Variants of a minibinder against an Actinomycetota transcriptional repressor

The target is a transcriptional repressor from Actinomycetota.

Target sequence: MSNQWDDVLREQGYRITPQRQLVLEAVNTLAHATPEELLAEVQKTAAAVNLSTIYRTLEVLEQVGLVTHAHIGHGAPTYHSVDTDAHIHLVCDTCQSVTSIPADAAELFVQMLREKAGFETDVAHVSVHGQCTTCMDRQKLL

Starting binder sequence: SPRLYVEFPDGSVLDITPEFREEMIEYAAEKVGLTEEEMRRLRSLDFYAWMYNWARLTAAKRRQ

The two are predicted to dock like this:
Amino acid sequence: MSNQWDDVLREQGYRITPQRQLVLEAVNTLAHATPEELLAEVQKTAAAVNLSTIYRTLEVLEQVGLVTHAHIGHGAPTYHSVDTDAHIHLVCDTCQSVTSIPADAAELFVQMLREKAGFETDVAHVSVHGQCTTCMDRQKLL
Amino acid sequence: SPRLYVEFPDGSVLDITPEFREEMIEYAAEKVGLTEEEMRRLRSLDFYAWMYNWARLTAAKRRQ
């Protein structure tokens, strides 16, 4: 874990707490986790942590730019660290698998959406839904 | 066929029609310069393979 995130928190007037470190570590470990998934991970070390503490911590981490969220469907948002590059999620609605596209590749897609379709888009908050090649191949065999 | 669409944070949806997919290819060709062979290859792929390859190709060309 880099000391850079400690410096970011201190510059914004936040204390470095064990709970904040555990939540950030869980975000890095799980990648694209819901607050409930993060709670379960954190509770392996700090059993008394509750969901409201997870939400408050995520708000702080997102405010200071260490974490961001994405909507991969109609459920709760998932969270990931900013030091994993922002990306677009390709979601298979048949098997629920997710494939990620790196942020630098997604910048042209976002630019096109703004110009051609009139949508304002943060790359980290867009998902693309369809059917993966494996599921399409399975349907052809039936 | 499966529905292809983009979901935005506010819950709104943009369908990815074959026409929109073609617009994406032409847009990338204009912005980063795709060869005819690269465009033909992209047109032959199903959407998931297409999207993945399109993103990687355009990123590589922008770095040049």

All structures and effects on binding described here are inferred by computation, not observed in experiments.

What happens when the binder's Tyr48 is changed to Leu? This helix 3 tyrosine lies against target Leu90, Val91 and Gly130 through Cys132, and hydrogen-bonds to the backbone of Val91 and Cys92. Predicted binding is improved, and the mutant becomes the parent sequence, the basis for further mutations. Leucine gives up those bonds but touches target Cys92 and Val128 and forms a backbone hydrogen bond with Gln131. A smaller nonpolar side chain probably lets the helix sit better against the target's strands.

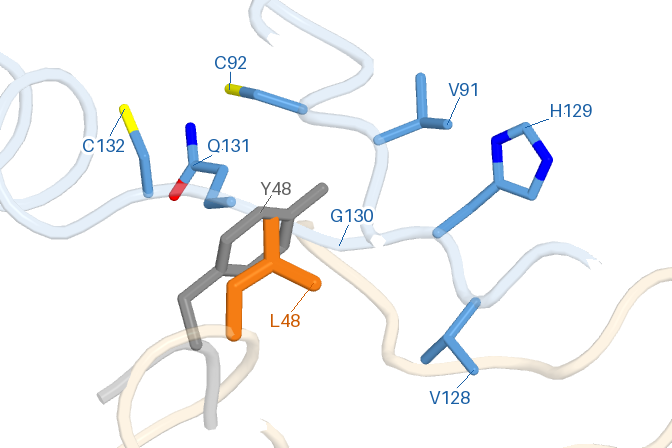
Binder Tyr48 to Leu, with the old side chain overlaid in gray, the new one in orange, and target residues including Cys92, Val128 and Gln131 in blue. Each close-up shows one of several predicted models, with close polar atoms joined by dashes; only those that persist from model to model count as bonds in the text.

What about Leu14 to Met together with Arg62 to Glu? In the binder, Leu14 on strand 2 grazes target Leu113 and Ala117, while Arg62 on helix 3 forms a salt bridge with target Glu107. Predicted binding is essentially unchanged, so the parent sequence stays. Methionine rests on target Leu113 and Phe119, and glutamate puts a like charge near Glu107. The effects may cancel, or both may be small.

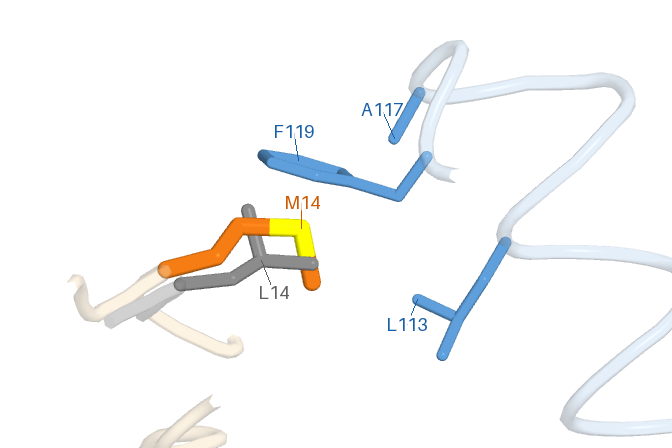
Binder Leu14 to Met, beside target Leu113, Ala117 and Phe119.

How does Pro9 to Ala fare? The proline sits in a binder loop against target His125. The mutant is about as likely to bind, by the model, and is set aside. Alanine keeps the contact and adds a backbone hydrogen bond with His125. Unlike proline, it has a backbone NH to donate, but greater loop flexibility may offset the gain.

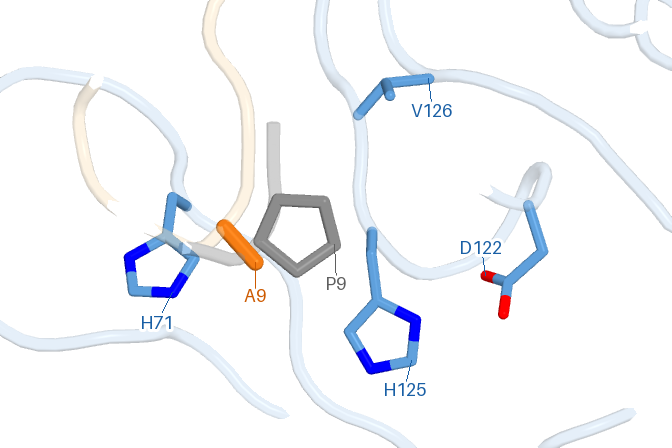
Binder Pro9 to Ala, near target Asp122, His125 and Val126.

What does Pro2 to Gln do? This loop residue near the binder's amino terminus touches target Gln131. The score hardly moves, and proline stays. Glutamine leaves Gln131 and only brushes target Gln139, suggesting that the original contact contributes little.

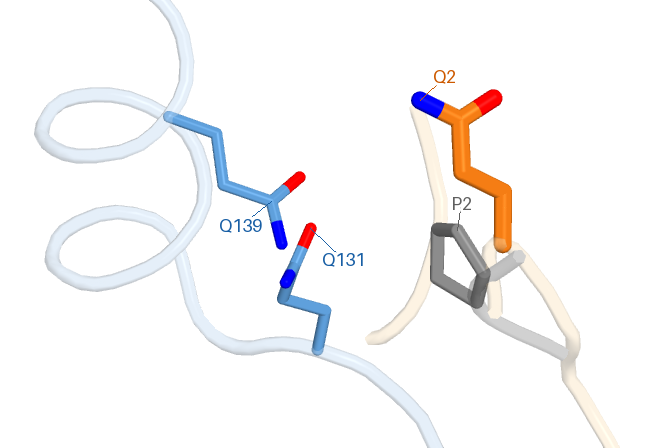
Binder Pro2 to Gln, with target Gln131 and Gln139.

What follows from pairing Phe20 to Trp with Arg56 to Met? The binder's Phe20, on helix 1, touches target Met112, while its Arg56, on helix 3, has no lasting partner on the target. The mutant is predicted to bind about as tightly, and neither mutation is kept. Tryptophan spans target Met112, Lys116 and Ala117, and methionine skims Pro102 and Ala105. Binder Leu4 and Met51 lose contact with target Val128, which may offset the added packing.

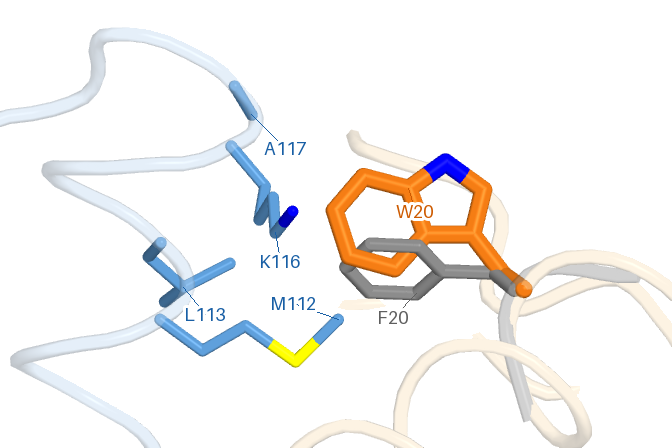
Binder Phe20 to Trp, beside target Met112, Lys116 and Ala117.

Does changing Tyr52 to Leu matter? This tyrosine on the binder's helix 3 leans on target Leu90 and Thr99. Predicted binding is much the same, and the parent sequence is retained. Leucine keeps only the Leu90 contact, so the ring and its reach to Thr99 seem dispensable.

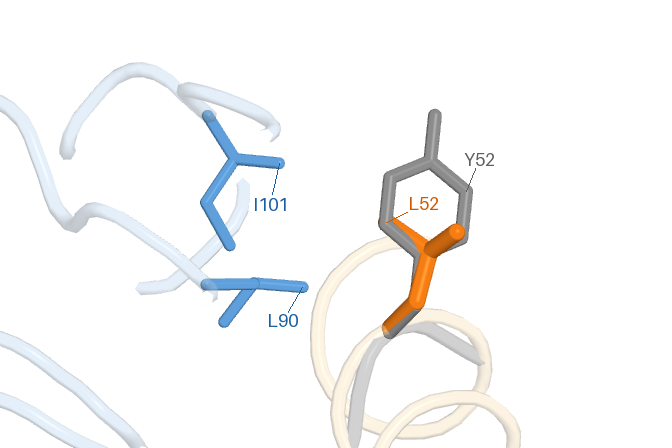
Binder Tyr52 to Leu, overlaid near target Leu90 and Ile101.

How do Leu4 to Lys and Val6 to Leu act together? The binder's Leu4, in a loop, touches target Val128, and its Val6, on strand 1, touches target Val126. The mutant is expected to be a similar binder and is not adopted. Leu6 reaches target Phe109, Leu113, Val126 and Val128, while Lys4 just grazes His129. Binder Leu48 meanwhile loses target Leu90 and Val128, so packing may simply be traded between sites.

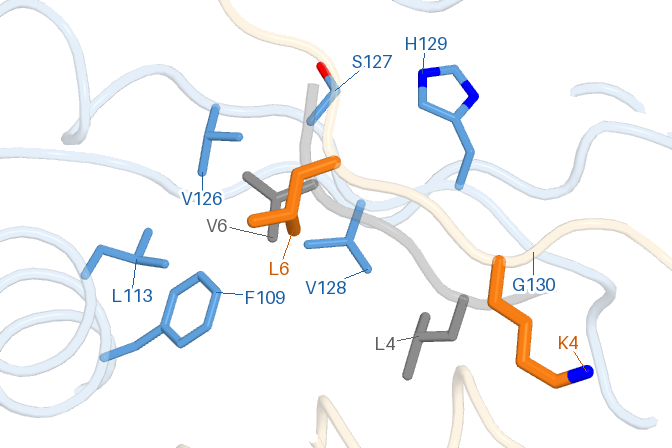
Binder Val6 to Leu and Leu4 to Lys, with target Phe109, Leu113, Val126, Val128 and His129.

What is the effect of Met24 to Tyr? From the binder's helix 1, methionine lies against target Phe109 and Met112. The mutant is predicted to bind more weakly and is dropped. Tyrosine touches the same residues, but binder Phe20 loses target Met112 and binder Leu4 loses target Val128. A rigid ring with a polar tip may fit this nonpolar surface less well than flexible methionine.

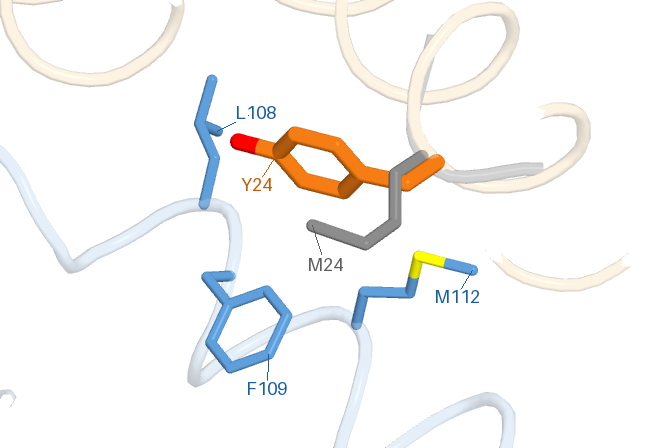
Binder Met24 to Tyr, overlaid beside target Leu108, Phe109 and Met112.

What comes of Ala55 to Leu? Alanine on the binder's helix 3 touches target Ile101. The mutant is expected to be a stronger binder, and Leu55 joins Leu48 in the parent sequence. Leucine keeps Ile101 and extends to target Ala106, while binder Val32 gains contact with target Leu108. The larger side chain probably fills nonpolar space between the target's strand and helix.

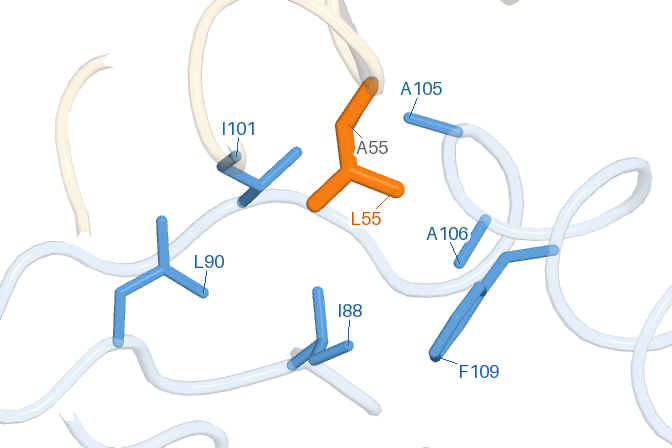
Binder Ala55 to Leu, among target residues including Ile101, Ala106 and Phe109.

How does Pro9 to Ala behave with Leu55 in place? The binder's proline still rests on target His125. Predicted binding is again about level, and the mutation is left out. The backbone hydrogen bond with His125 reappears, apparently with little net benefit.

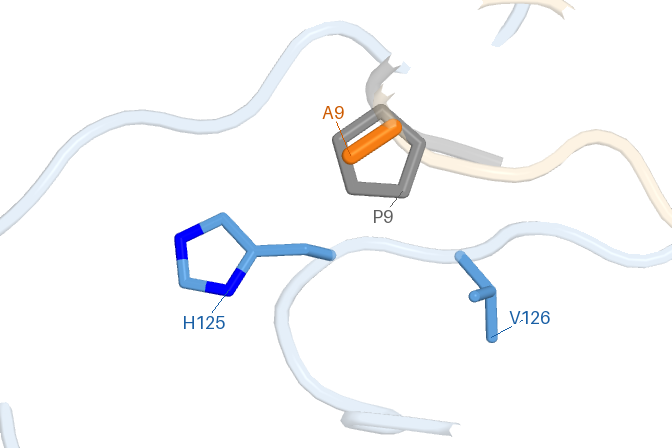
Binder Pro9 to Ala, next to target His125 and Val126.

What if Leu4 to Phe is combined with Leu55 to Lys? Binder Leu4 now only skims target Val128 through Gly130, while binder Leu55 sits against target Ile101 and Ala106. Predicted binding is greatly reduced, and both mutations are discarded. Phenylalanine touches target Gly130, and lysine lies on Ile101 and Ala105. Placing a charge in nonpolar surroundings is a plausible cause, though neither mutation is tested alone.

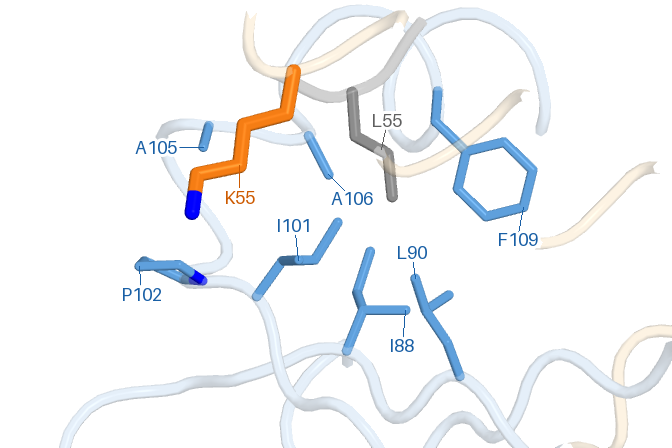
Binder Leu55 to Lys, among target residues including Ile101, Ala105 and Ala106.

And Leu14 to Val with Leu55 to Ala? The binder's Leu14 lightly touches target Leu113, and its Leu55 bridges target Ile101 and Ala106. This mutant is less likely to bind, by the model, so both leucines stay. Valine contacts target Phe119, while alanine keeps Ile101 but loses Ala106. The earlier comparison of alanine and leucine points to lost packing at position 55, although valine may contribute.

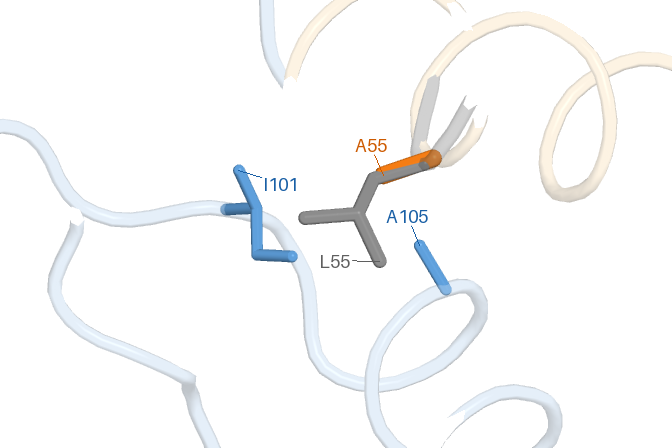
Binder Leu55 to Ala, overlaid near target Ile101 and Ala105.

What does Leu48 to Tyr do in this background? The binder's leucine nestles against target Leu90 through Cys92 and His129 through Cys132, with a backbone hydrogen bond to Gln131. The mutant is predicted to bind far more weakly and is rejected. Tyrosine hydrogen-bonds to target Thr99 and the Leu90 backbone, but the Gln131 bond disappears, as does the contact of binder Phe47 with Gln131. The new polar contacts apparently cannot make up for a poorer fit of the ring.

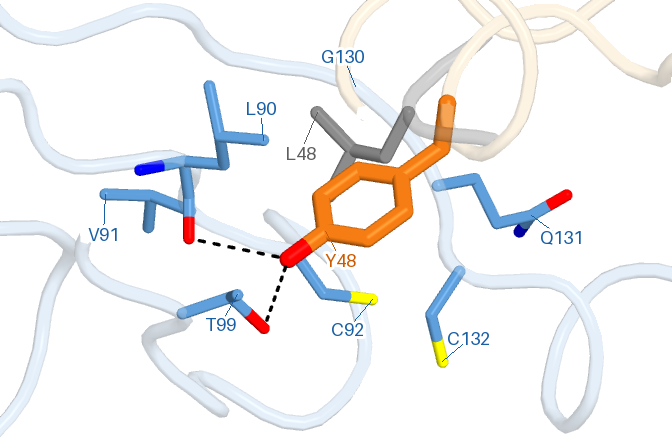
Binder Leu48 to Tyr, among target residues including Leu90, Thr99 and Gln131.

How does Pro9 to Ala fare alongside Arg62 to Leu? Binder Pro9 touches target His125, and binder Arg62 lies against target Glu107 in a salt bridge. The mutant is superior by the score and becomes the parent sequence. Alanine makes its backbone bond with His125, while leucine contacts target Ala70, His71, Ile72, Glu107 and Leu108. Since Pro9 to Ala alone makes little difference to the same parent sequence, the gain probably comes from Leu62, whose broad packing may be worth more than the salt bridge.

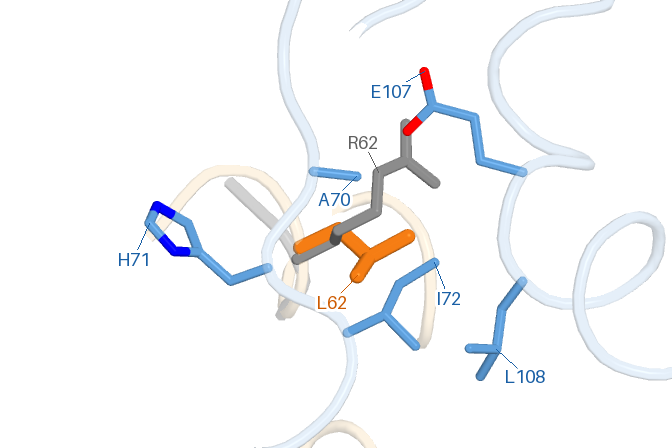
Binder Arg62 to Leu, overlaid beside target Ala70, His71, Ile72, Glu107 and Leu108.

What happens with Leu55 to Phe? In the current parent sequence, this leucine touches target Ala106. Predicted binding is roughly unchanged, and leucine stays. The ring reaches target Ile101, Ala105, Ala106, Phe109 and Val128, while binder Leu62 loses target Leu108. The site seems to accept a larger nonpolar group without rewarding bulk beyond leucine.

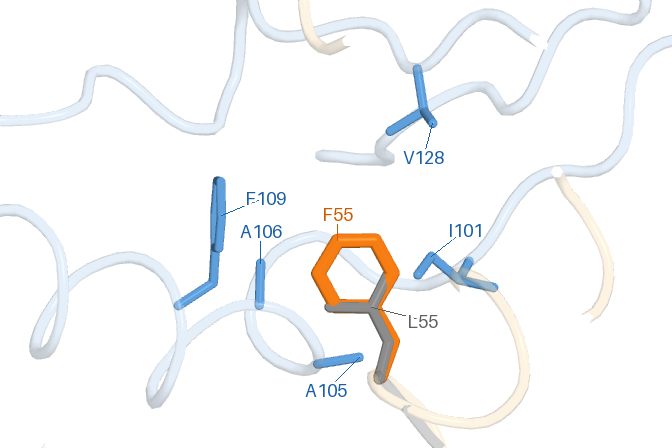
Binder Leu55 to Phe, with target Ile101, Ala105, Ala106, Phe109 and Val128.

Does changing Phe20 to Ala matter? The binder's ring rests on target Met112. The mutant is expected to bind about equally well and is not carried forward. Alanine makes no persistent contact with the target. With tryptophan also tolerated in a double mutant, position 20 appears to contribute little.

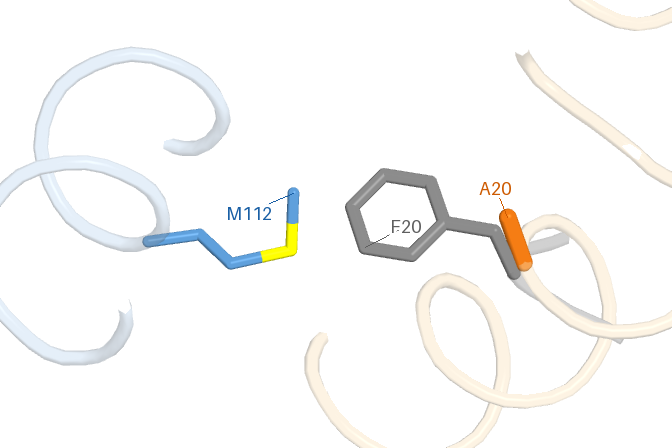
Binder Phe20 to Ala, near target Met112.

What is the effect of Tyr27 to Val? On the binder's helix 1, tyrosine lies across target Leu108, Met112, Glu115 and Lys116 and hydrogen-bonds to Glu115. The mutant is expected to be a weaker binder, so tyrosine stays. Valine retains only Met112. It is probably too short to cover this stretch of target helix, and it has no hydroxyl to offer the glutamate.

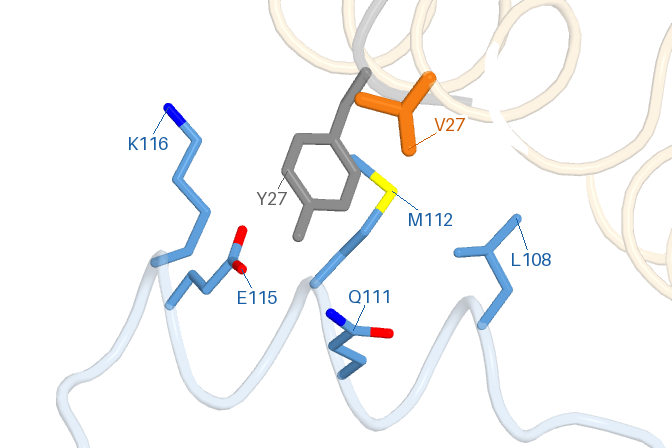
Binder Tyr27 to Val, beside target Leu108, Met112, Glu115 and Lys116.

The best design overall carries Pro9 to Ala, Tyr48 to Leu, Ala55 to Leu and Arg62 to Leu. It is far superior to the starting binder by the score, and its interface is predicted with confidence.

Final binder sequence: SPRLYVEFADGSVLDITPEFREEMIEYAAEKVGLTEEEMRRLRSLDFLAWMYNWLRLTAAKLRQ

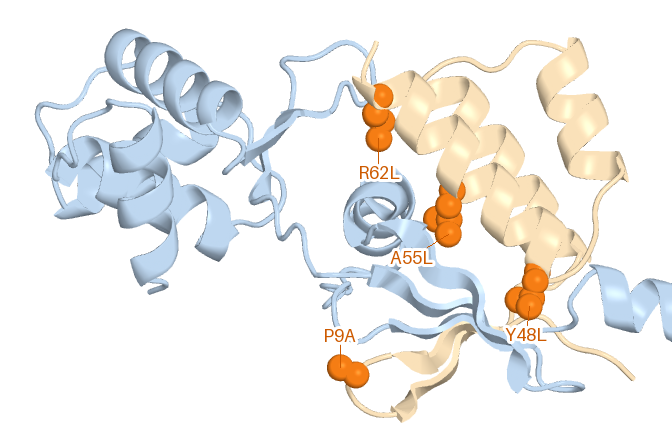
The whole final complex, with the target in pale blue, the binder in pale orange and the side chains that differ from the start as orange spheres.

What, then, does this target want from a binder? The predictions favor nonpolar side chains along the binder's helix 3: leucine at 48 against the target's strands and Gln131, leucine or phenylalanine at 55 near target Ala106, and probably leucine at 62 against target Ile72 and Leu108. On the binder's helix 1, they favor flexible Met24 against target Phe109 and Met112, and Tyr27 with its reach to target Glu115. The modelled interface also includes backbone hydrogen bonds from binder Tyr5 and Glu7 to target His129 and Ser127, and binder Phe8 against target Leu113 and Phe119, though no mutant tests these positions.

The predictions argue against tyrosine at binder positions 24 and 48, valine at 27, and alanine or, less certainly, lysine at 55. Positions 2, 9, 20 and 52 tolerate the substitutions tried. Extra contacts or hydrogen bonds do not by themselves ensure better predicted binding, and the gains appear to come from nonpolar side chains sized to their sites.